The surface that this nanobody covered lay mostly on two helices of its target, the phosphocarrier protein HPr from Actinomycetes. It was a patch of small and hydrophobic side chains, with a few polar ones among them.

Target sequence: MPDRSVVIASANGLHARPASLFVQAVAASGLAVELTRGDKTLNASSILGLISLGLQHGDEVTLHAEGDNADAVLDDLAGFLGTDHDA

Starting nanobody: QVQLVESGGGLVQPGGSLRLSCAASGFSITLYDMYWVRQAPGKGPEWLSHMNFLGDDTKYTDSVKGRFTISRDNAKNTLYLQMNSLKPDDTAVYYCVAKNYLQPGIKYWGQGTQVTVSS

Here is the predicted structure of the unmutated complex.
């Protein structure tokens, strides 16, 4: 059951632009990706859901997906979240 | 382990056809913009064709437009180049290149496959 945990590295958090890129990548993967922060789990393809979480620098999230390519997809998604896009 | 492996090259007569394959491992091609690049002896690289990560936008340089077709099979994690009406000028090493959509500084190159078009 593939999971990847990552700490949000972007100095301004996952604001609308990186959130939009992330959602597009999730949709393109063809996988049902879930994002969990604390007690809240949501479908990672929901732009409104992601923005509503207000993910900030230093927040830890967990990504979950199933499927033949899930590990590779989660590595790229987690790598994106763990990179500072605001530097 | 990230790897791109091209295959399907060989010797072919002018007017012939070949289909190149580029098998990806260690990443999903659904998150990458994909390219075919060739380099003939003594020349610089020529970027022939591009398919965006969604697979819905393809581009070709003028020298191959109408003769070459880029495509992919997501289930096989493989990119293809169908090459028709081959000419001696198409002789080159052909590479596939994957560029990460989310982090464009991340690029992977295959090792190349030789295509030789000769009588």
């Amino acid at each position: 059951m593939p999971d990847r945990s990552v700490v949000i590295a972007s100095a301004n958090g996952l604001h609308a632009r990186p959130a939009s890129l992330f959602v597009q990548a999730v949709a393109a993967s063809g996988l049902a990706v879930e994002l969990t922060r604390g007690d809240k789990t949501l479908n990672a393809s929901s732009i409104l859901g992601l923005i509503s979480l207000g993910l900030q620098h230093g927040d830890e999230v967990t990504l979950h997906a199933e499927g033949d390519n899930a590990d590779a997809v989660l590595d790229d998604l987690a790598g994106f979240l763990g990179t500072d896009h605001d530097a | 382990q990230v790897q791109l492996v091209e295959s399907g090259g060989g010797l072919v007569q002018p007017g012939g056809s070949l289909r190149l394959s580029c098998a990806a491992s260690g990443f999903s091609i659904t998150l990458y913009d994909m390219y075919w690049v060739r380099q003939a002896p003594g020349k610089g690289p020529e970027w022939l064709s591009h398919m965006n990560f969604l697979g819905d936008d393809t581009k070709y340089t003028d020298s191959v437009k109408g003769r070459f077709t880029i495509s992919r099979d997501n289930a096989k994690n493989t990119l293809y180049l169908q090459m028709n009406s081959l000419k001696p000028d198409d002789t080159a090493v052909y590479y596939c290149v994957a560029k990460n959509y989310l982090q464009p500084g991340i690029k992977y190159w295959g090792q190349g496959t030789q295509v030789t078009v000769s009588s």

Residues are numbered sequentially along each chain, without antibody numbering conventions. All structures and effects on binding came from computation, and none was measured.

In the starting model, the binder's CDR1 loop lay against the target's Ala25, Val73 and Asp76, CDR2 against Gln24 and Ala28, and CDR3 across a stretch from Leu21 to Phe80 and Thr83. Each round mutated the best design so far, the incumbent, and was judged against it.

Round 1 changed the binder's tyrosine 32 to phenylalanine. This CDR1 tyrosine had rested against the target's Asp76 and hydrogen-bonded to it. With phenylalanine installed, the nanobody was predicted to be a far inferior binder, and the starting design stayed. No reliable pose emerged. The mutation removed only a hydroxyl, so the likely cost was leaving the aspartate's carboxylate beside a ring with no hydrogen bond to offer.

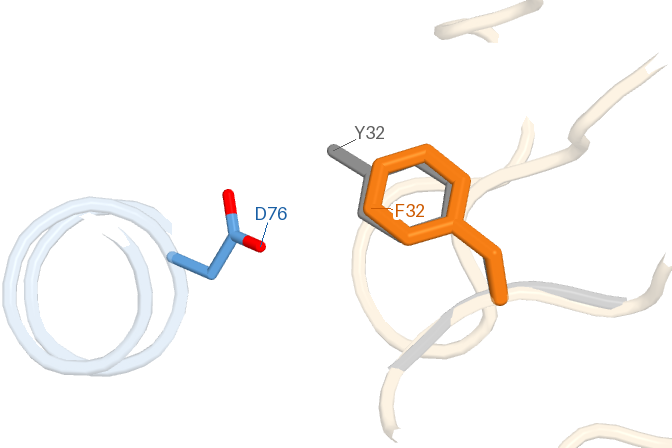
Tyrosine 32 to phenylalanine beside the target's Asp76, with the old side chain gray, the new one orange and target residues blue. In every panel, a dashed line is a polar contact in that particular model; the description keeps to bonds found in a majority of the models.

Round 2 changed phenylalanine 27 to isoleucine in CDR1, where the ring had only grazed the target's Ala72 and Asp76. For this variant, the modelled interface bound far better, and it became the incumbent. Isoleucine merely brushed Ala72, so direct contacts did not explain the gain. Perhaps a smaller, branched side chain let the loop settle more comfortably.

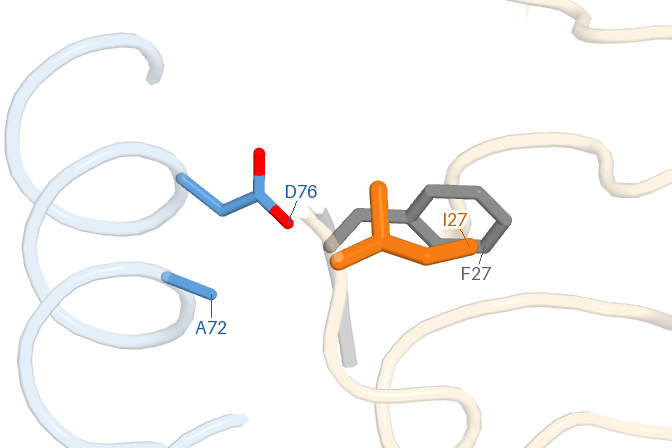
Phenylalanine 27 to isoleucine, with the target's Ala72 and Asp76.

Round 3 paired leucine 54 to tyrosine with leucine 102 to arginine. Leu54, in CDR2, had skimmed the target's Ala28, while Leu102, in CDR3, had nestled among Leu21, Ala25, Leu77 and Phe80. The pair was expected to leave the binder holding the target far less tightly, and was dropped. The model could not place the variant with confidence. Burying a charge in that hydrophobic patch was a plausible cause, although the tyrosine could have contributed.

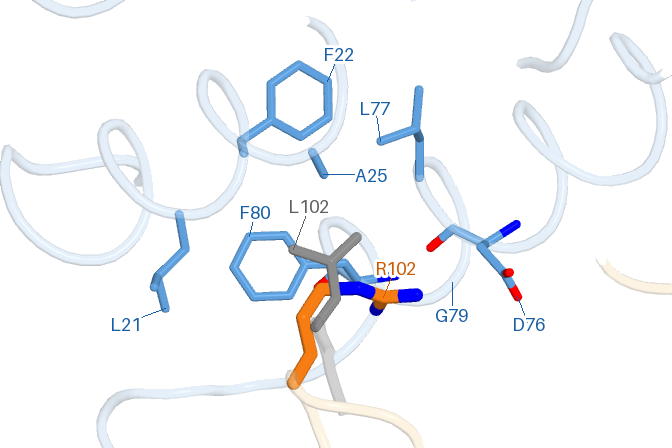
Leucine 102 to arginine, laid onto the earlier design's pose, with target residues including Leu21, Ala25, Leu77 and Phe80.

Round 4 changed isoleucine 27, in light contact with the target's Ala72, to tyrosine. With tyrosine there, the design was computed to be a much poorer binder, with no dependable pose, and isoleucine stayed. Both aromatic residues had now fared worse than isoleucine, suggesting limited room, which tyrosine's extra hydroxyl may have strained further.

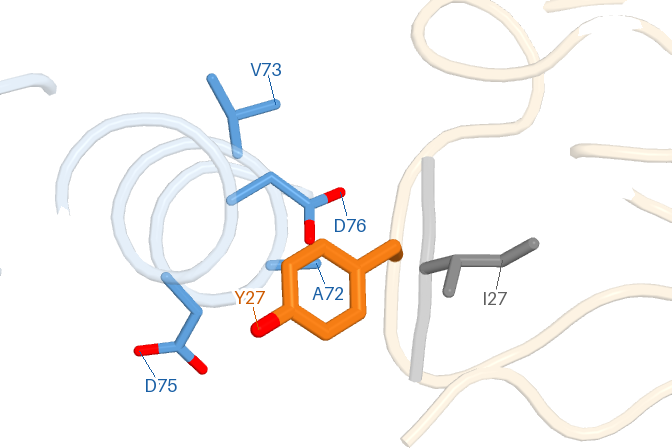
Isoleucine 27 to tyrosine, laid onto the earlier design's pose, near the target's Ala72, Val73, Asp75 and Asp76.

Round 5 combined leucine 31 to phenylalanine with leucine 102 to histidine. Leu31, in CDR1, had sat against the target's Ala25, Val73 and Asp76, and Leu102 in the patch between Leu21 and Phe80. The variant's predicted interface bound far worse, and both leucines were kept. Its placement was uncertain. Either rigid ring might have fitted badly where a leucine had been, and histidine also added polarity.

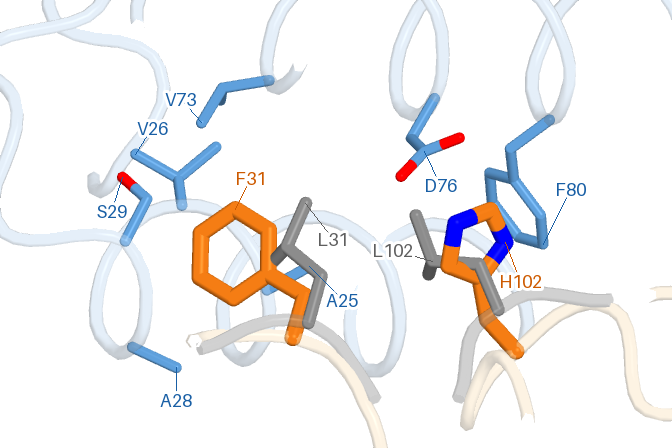
Leucine 31 to phenylalanine and leucine 102 to histidine, laid onto the earlier design's pose, with target residues including Ala25, Val73, Asp76 and Phe80.

Round 6 changed tyrosine 101 to phenylalanine in CDR3. In the incumbent, this tyrosine had leaned on the target's Ala25. The mutation left the binder with a tighter predicted grip and was carried forward. The new ring lay against Leu21 and Gln24 instead. Unlike Tyr32, this tyrosine had shown no hydrogen bond to the target, so shedding its hydroxyl probably cost little and suited the nonpolar Leu21.

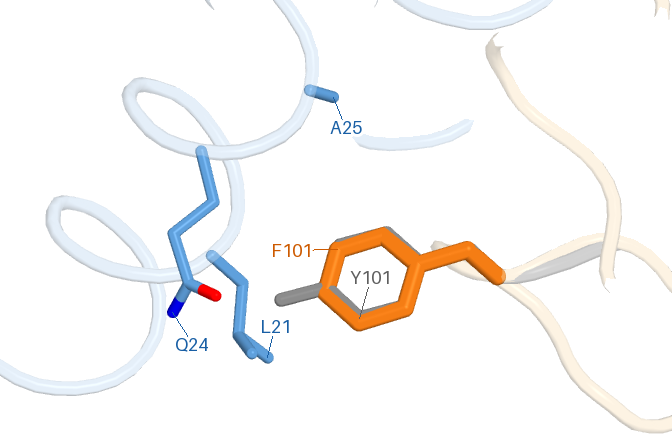
Tyrosine 101 to phenylalanine, with the target's Leu21, Gln24 and Ala25.

Round 7 brought leucine 54 to arginine together with leucine 102 to methionine. Leu54 now rested on the target's Ala28, and Leu102 still met Leu21, Ala25, Leu77 and Phe80. With both installed, the nanobody was predicted to be a superior binder, and it took over as incumbent. Arg54 hydrogen-bonded to the target's Gln24. Met102 kept the leucine's partners and added Asp76, while the binder's Asn100 lost a hydrogen bond to that aspartate. A flexible, nonpolar methionine may have followed the patch more closely, but neither mutation could be credited alone.

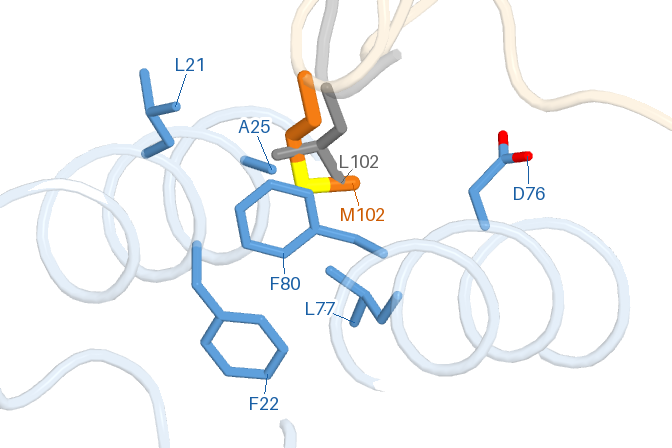
Leucine 102 to methionine, among the target's Leu21, Phe22, Ala25, Asp76, Leu77 and Phe80.

Round 8 changed leucine 31 to isoleucine. The leucine had by then been touching the target's Ala25, Ser29, Val73 and Asp76. For this variant, the computed interface bound about as well as before, so leucine remained. Isoleucine met the same residues, suggesting that size and hydrophobicity mattered more here than the position of the branch.

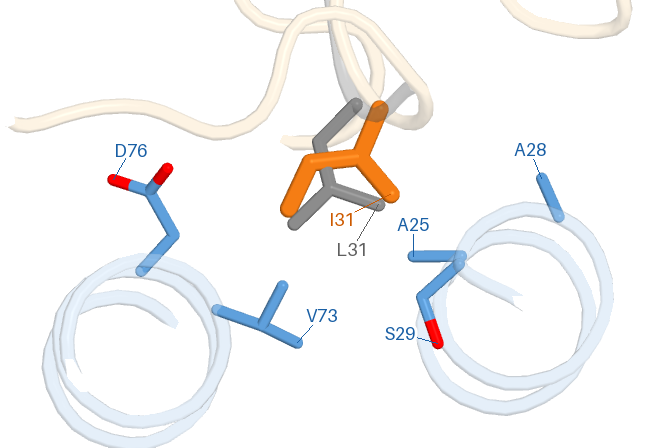
Leucine 31 to isoleucine, with the target's Ala25, Ala28, Ser29, Val73 and Asp76.

Round 9 joined threonine 30 to valine with asparagine 100 to phenylalanine. Thr30, in CDR1, had brushed the target's Ala28 and Ser29, and Asn100, in CDR3, had just reached Asp76. Together they were expected to loosen binding greatly, and neither was kept. No convincing pose was found. Both replaced polar groups with hydrocarbon, and a ring beside Asp76 may have been particularly awkward, but their effects could not be separated.

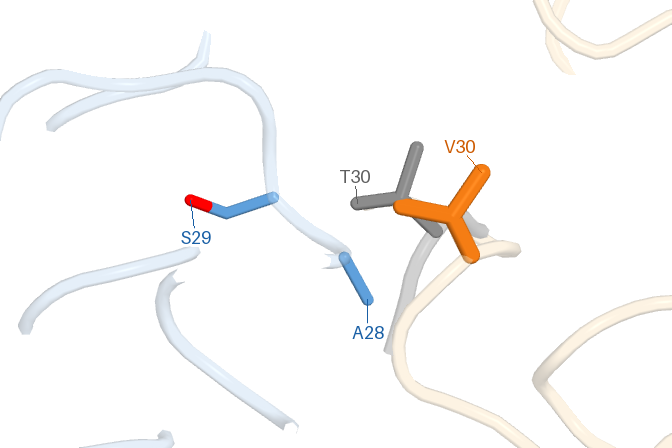
Threonine 30 to valine, beside the target's Ala28 and Ser29.

Round 10 changed only threonine 30, at the fringe of the target's Ala28 and Ser29, to isoleucine. With this in place, the design was modelled as an inferior binder and set aside. Ile30 pressed against Ser29, but the binder's Leu31 lost that contact, and its Phe53 came away from the target's Gln24. The added bulk may have nudged the neighbouring loops out of position.

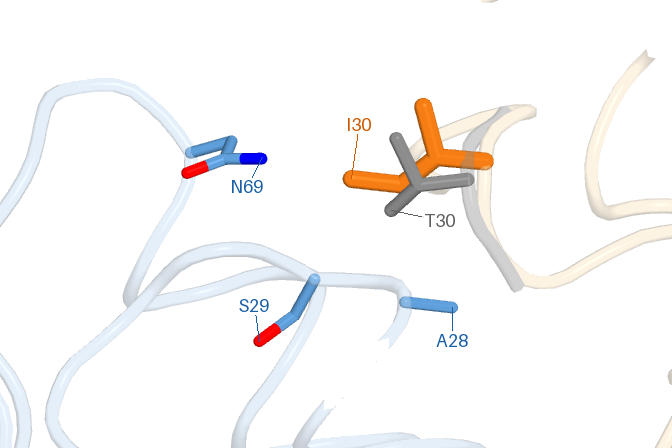
Threonine 30 to isoleucine, with the target's Ala28, Ser29 and Asn69.

Round 11 changed the binder's serine 28 to lysine. This CDR1 serine had made glancing contact with the target's Asn69, Ala72 and Val73. The lysine variant's interface was predicted to bind worse, and serine stayed. Lys28 hydrogen-bonded to the backbone of the target's Ser29 and Asp68 and lay along Asn69 and Val73. The binder's Thr30 gained a hydrogen bond to the backbone of the target's Ala28, which its Leu31 now also touched, but Phe53 lost Gln24. The new contacts at the rim may have come at the price of a shifted fit.

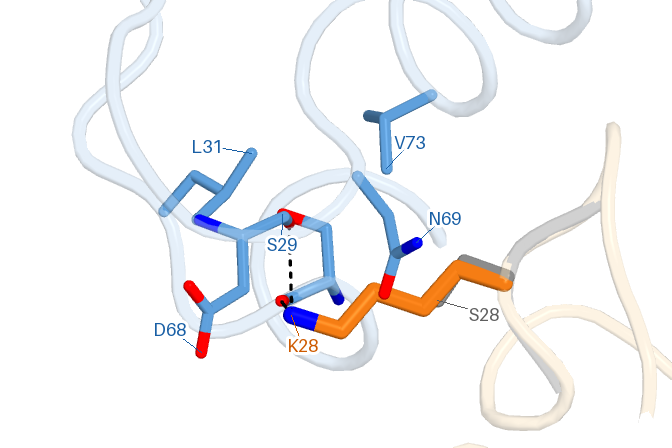
Serine 28 to lysine, with target residues including Ser29, Asp68, Asn69 and Val73.

Round 12 changed threonine 30 to methionine, again replacing a light touch on the target's Ala28 and Ser29. By prediction, this left the binder attached less tightly, and threonine was retained. Like isoleucine, methionine settled on Ser29 while the binder's Phe53 lost the target's Gln24. Since branched and unbranched replacements behaved alike, greater size or the missing hydroxyl seemed the likelier problem.

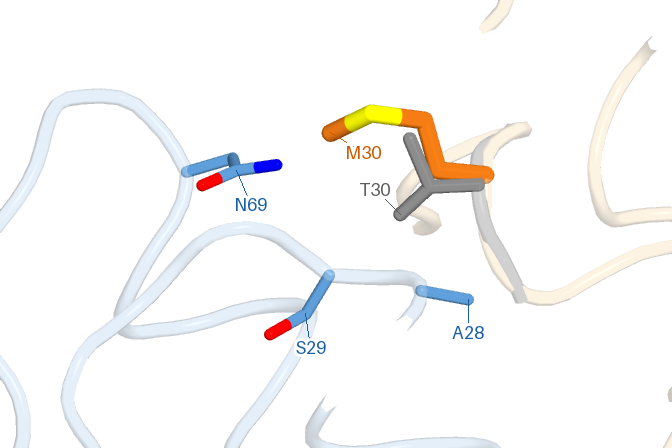
Threonine 30 to methionine, with the target's Ala28, Ser29 and Asn69.

Round 13 combined leucine 31 to arginine with asparagine 100 to tryptophan. Leu31 had covered the target's Ala25, Ser29, Val73 and Asp76, while Asn100 had scarcely met Asp76. With these installed, the nanobody was expected to be a far weaker binder, and the incumbent stood. The model gave no trustworthy pose. Although arginine can pair with aspartate, this site was partly hydrophobic, and tryptophan may have been too large for its own; either could have been responsible.

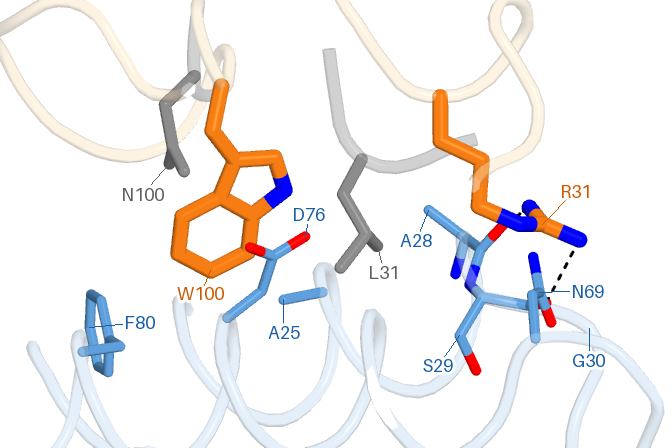
Leucine 31 to arginine and asparagine 100 to tryptophan, with target residues including Ala25, Ser29, Asp76 and Phe80.

Round 14 changed the binder's serine 28, which had skirted the target's Asn69, Ala72 and Val73, to tyrosine. For this variant, the modelled interface bound essentially no differently, and it was not adopted. The ring lay on Ser29, Asn69 and Val73, and the binder's Thr30 again hydrogen-bonded to the backbone of the target's Ala28. Unlike with lysine, Phe53 kept its contacts. This edge apparently had room for bulk but offered little reward for it.

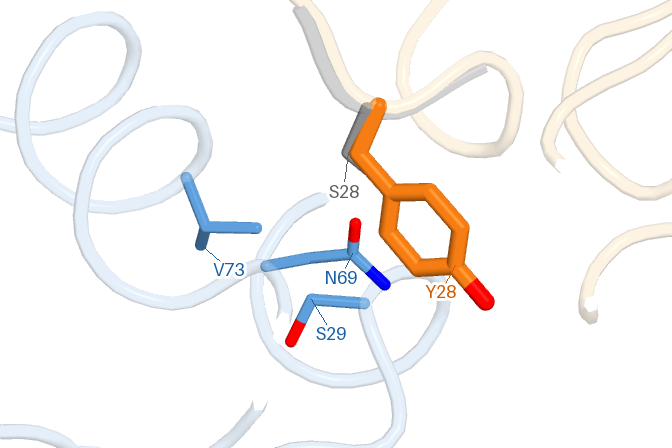
Serine 28 to tyrosine, with the target's Ser29, Asn69 and Val73.

Round 15 changed phenylalanine 53 to glutamine in CDR2, where the ring had covered the target's Gln24 and Ala28. The mutation was computed to leave the binder holding far less tightly, and was discarded. Glutamine hardly reached Ala28, and the binder's Arg54 lost its hydrogen bond to Gln24. The broad ring had probably both covered the helix and steadied its neighbour.

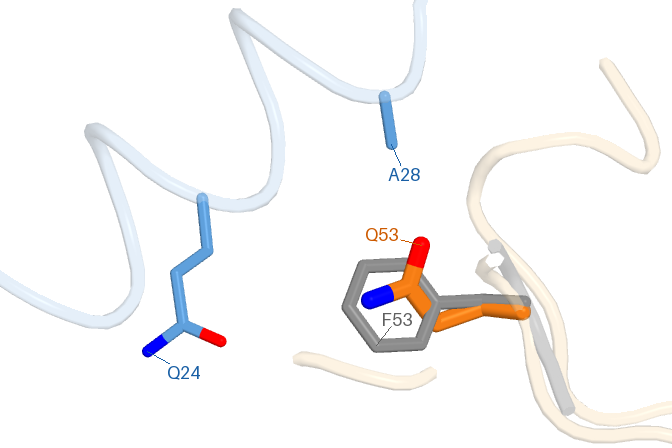
Phenylalanine 53 to glutamine, with the target's Gln24 and Ala28.

Round 16 changed arginine 54, which had hydrogen-bonded to the target's Gln24, to lysine. With lysine installed, the design was predicted to be a roughly equivalent binder, and arginine stayed. Lysine only grazed Gln24, so the hydrogen bond seemed to be worth little in itself.

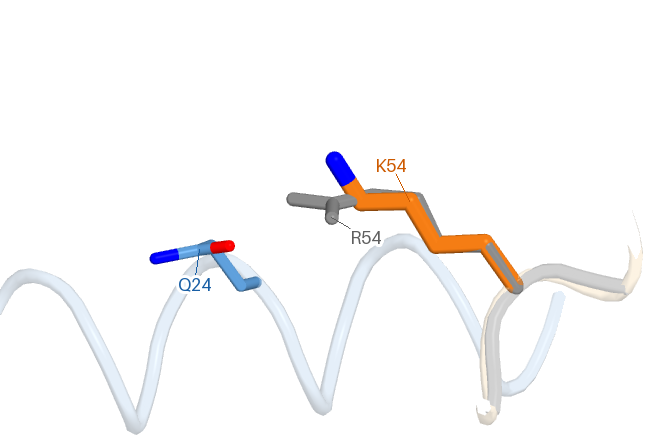
Arginine 54 to lysine, beside the target's Gln24.

Round 17 paired phenylalanine 101 to threonine with methionine 102 to tryptophan. Phe101 had lain against the target's Leu21 and Gln24, and Met102 against Leu21, Ala25, Asp76, Leu77 and Phe80. The variant's computed interface bound far worse, and both mutations were dropped. Its pose was unresolved. Threonine may have left Leu21 uncovered, tryptophan may have overfilled the patch, or both.

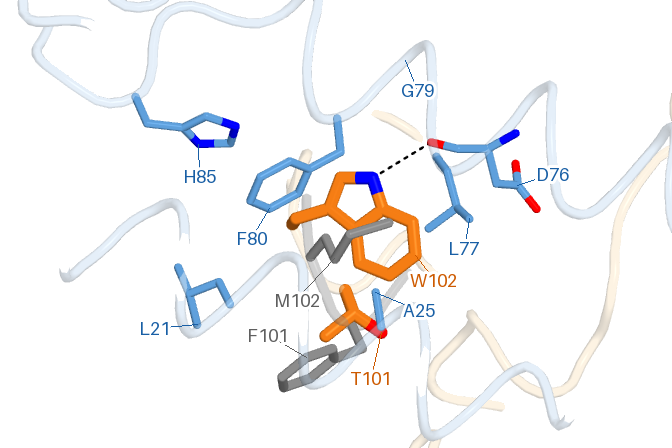
Phenylalanine 101 to threonine and methionine 102 to tryptophan, with target residues including Leu21, Ala25, Leu77 and Phe80.

Round 18 changed glutamine 103 to tyrosine in CDR3. The glutamine had rested on the target's Phe80 and His85 and hydrogen-bonded to Thr83. Tyrosine was expected to leave the binder gripping much less tightly, so glutamine remained. The ring lay on Gly79 and Phe80, giving up Thr83 and His85, and the binder's Phe53 lost the target's Gln24. The slimmer amide had probably anchored this end of the interface in a way the ring could not.

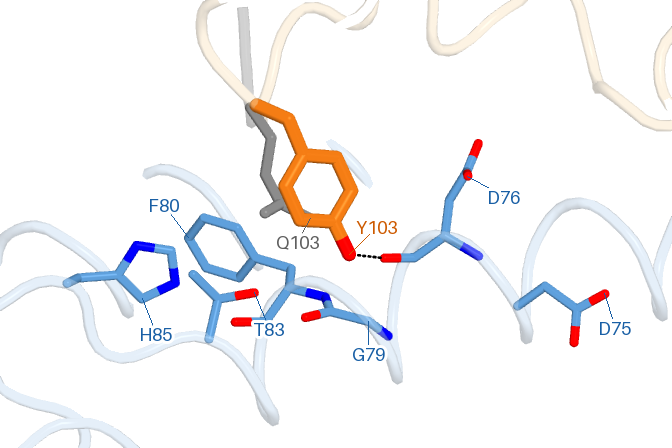
Glutamine 103 to tyrosine, with target residues including Gly79, Phe80, Thr83 and His85.

The best design overall came from round 7. It carried phenylalanine 27 to isoleucine, leucine 54 to arginine, tyrosine 101 to phenylalanine and leucine 102 to methionine. Its interface was modelled with confidence, and it was predicted to bind far better than the start.

Final nanobody: QVQLVESGGGLVQPGGSLRLSCAASGISITLYDMYWVRQAPGKGPEWLSHMNFRGDDTKYTDSVKGRFTISRDNAKNTLYLQMNSLKPDDTAVYYCVAKNFMQPGIKYWGQGTQVTVSS

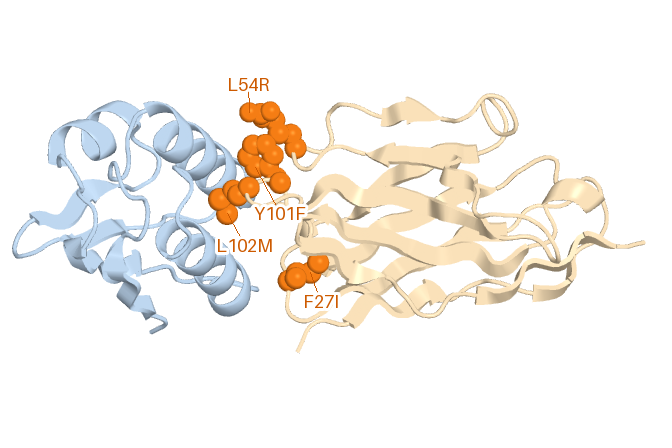
The whole final complex, with the target pale blue, the binder pale orange and side chains that differ from the start as orange spheres.

What the predictions favored against this target was a close-fitting hydrophobic centre with a few well-placed polar groups. Binder position 102 suited a nonpolar chain, methionine in the best design, among the target's Leu21, Ala25, Leu77 and Phe80. Position 31 took leucine or isoleucine over Ala25 and Val73. Phenylalanine was preferred at 101, against Leu21, and at 53, across Gln24 and Ala28. The favored polar anchors were Tyr32, bonded to the target's Asp76, and Gln103, bonded to Thr83. Around these, the predictions preferred isoleucine to an aromatic at 27 and threonine to larger hydrophobic residues at 30, and accepted arginine or lysine at 54.

They argued against removing either polar anchor and, less certainly because those mutations came in pairs, against rings or charges at 31 and 102 and large aromatics at 100. Extra contacts at the rim, from positions 28 and 30, brought no predicted gain, and every modelled pose that parted the binder's Phe53 from the target's Gln24 came with weaker predicted binding.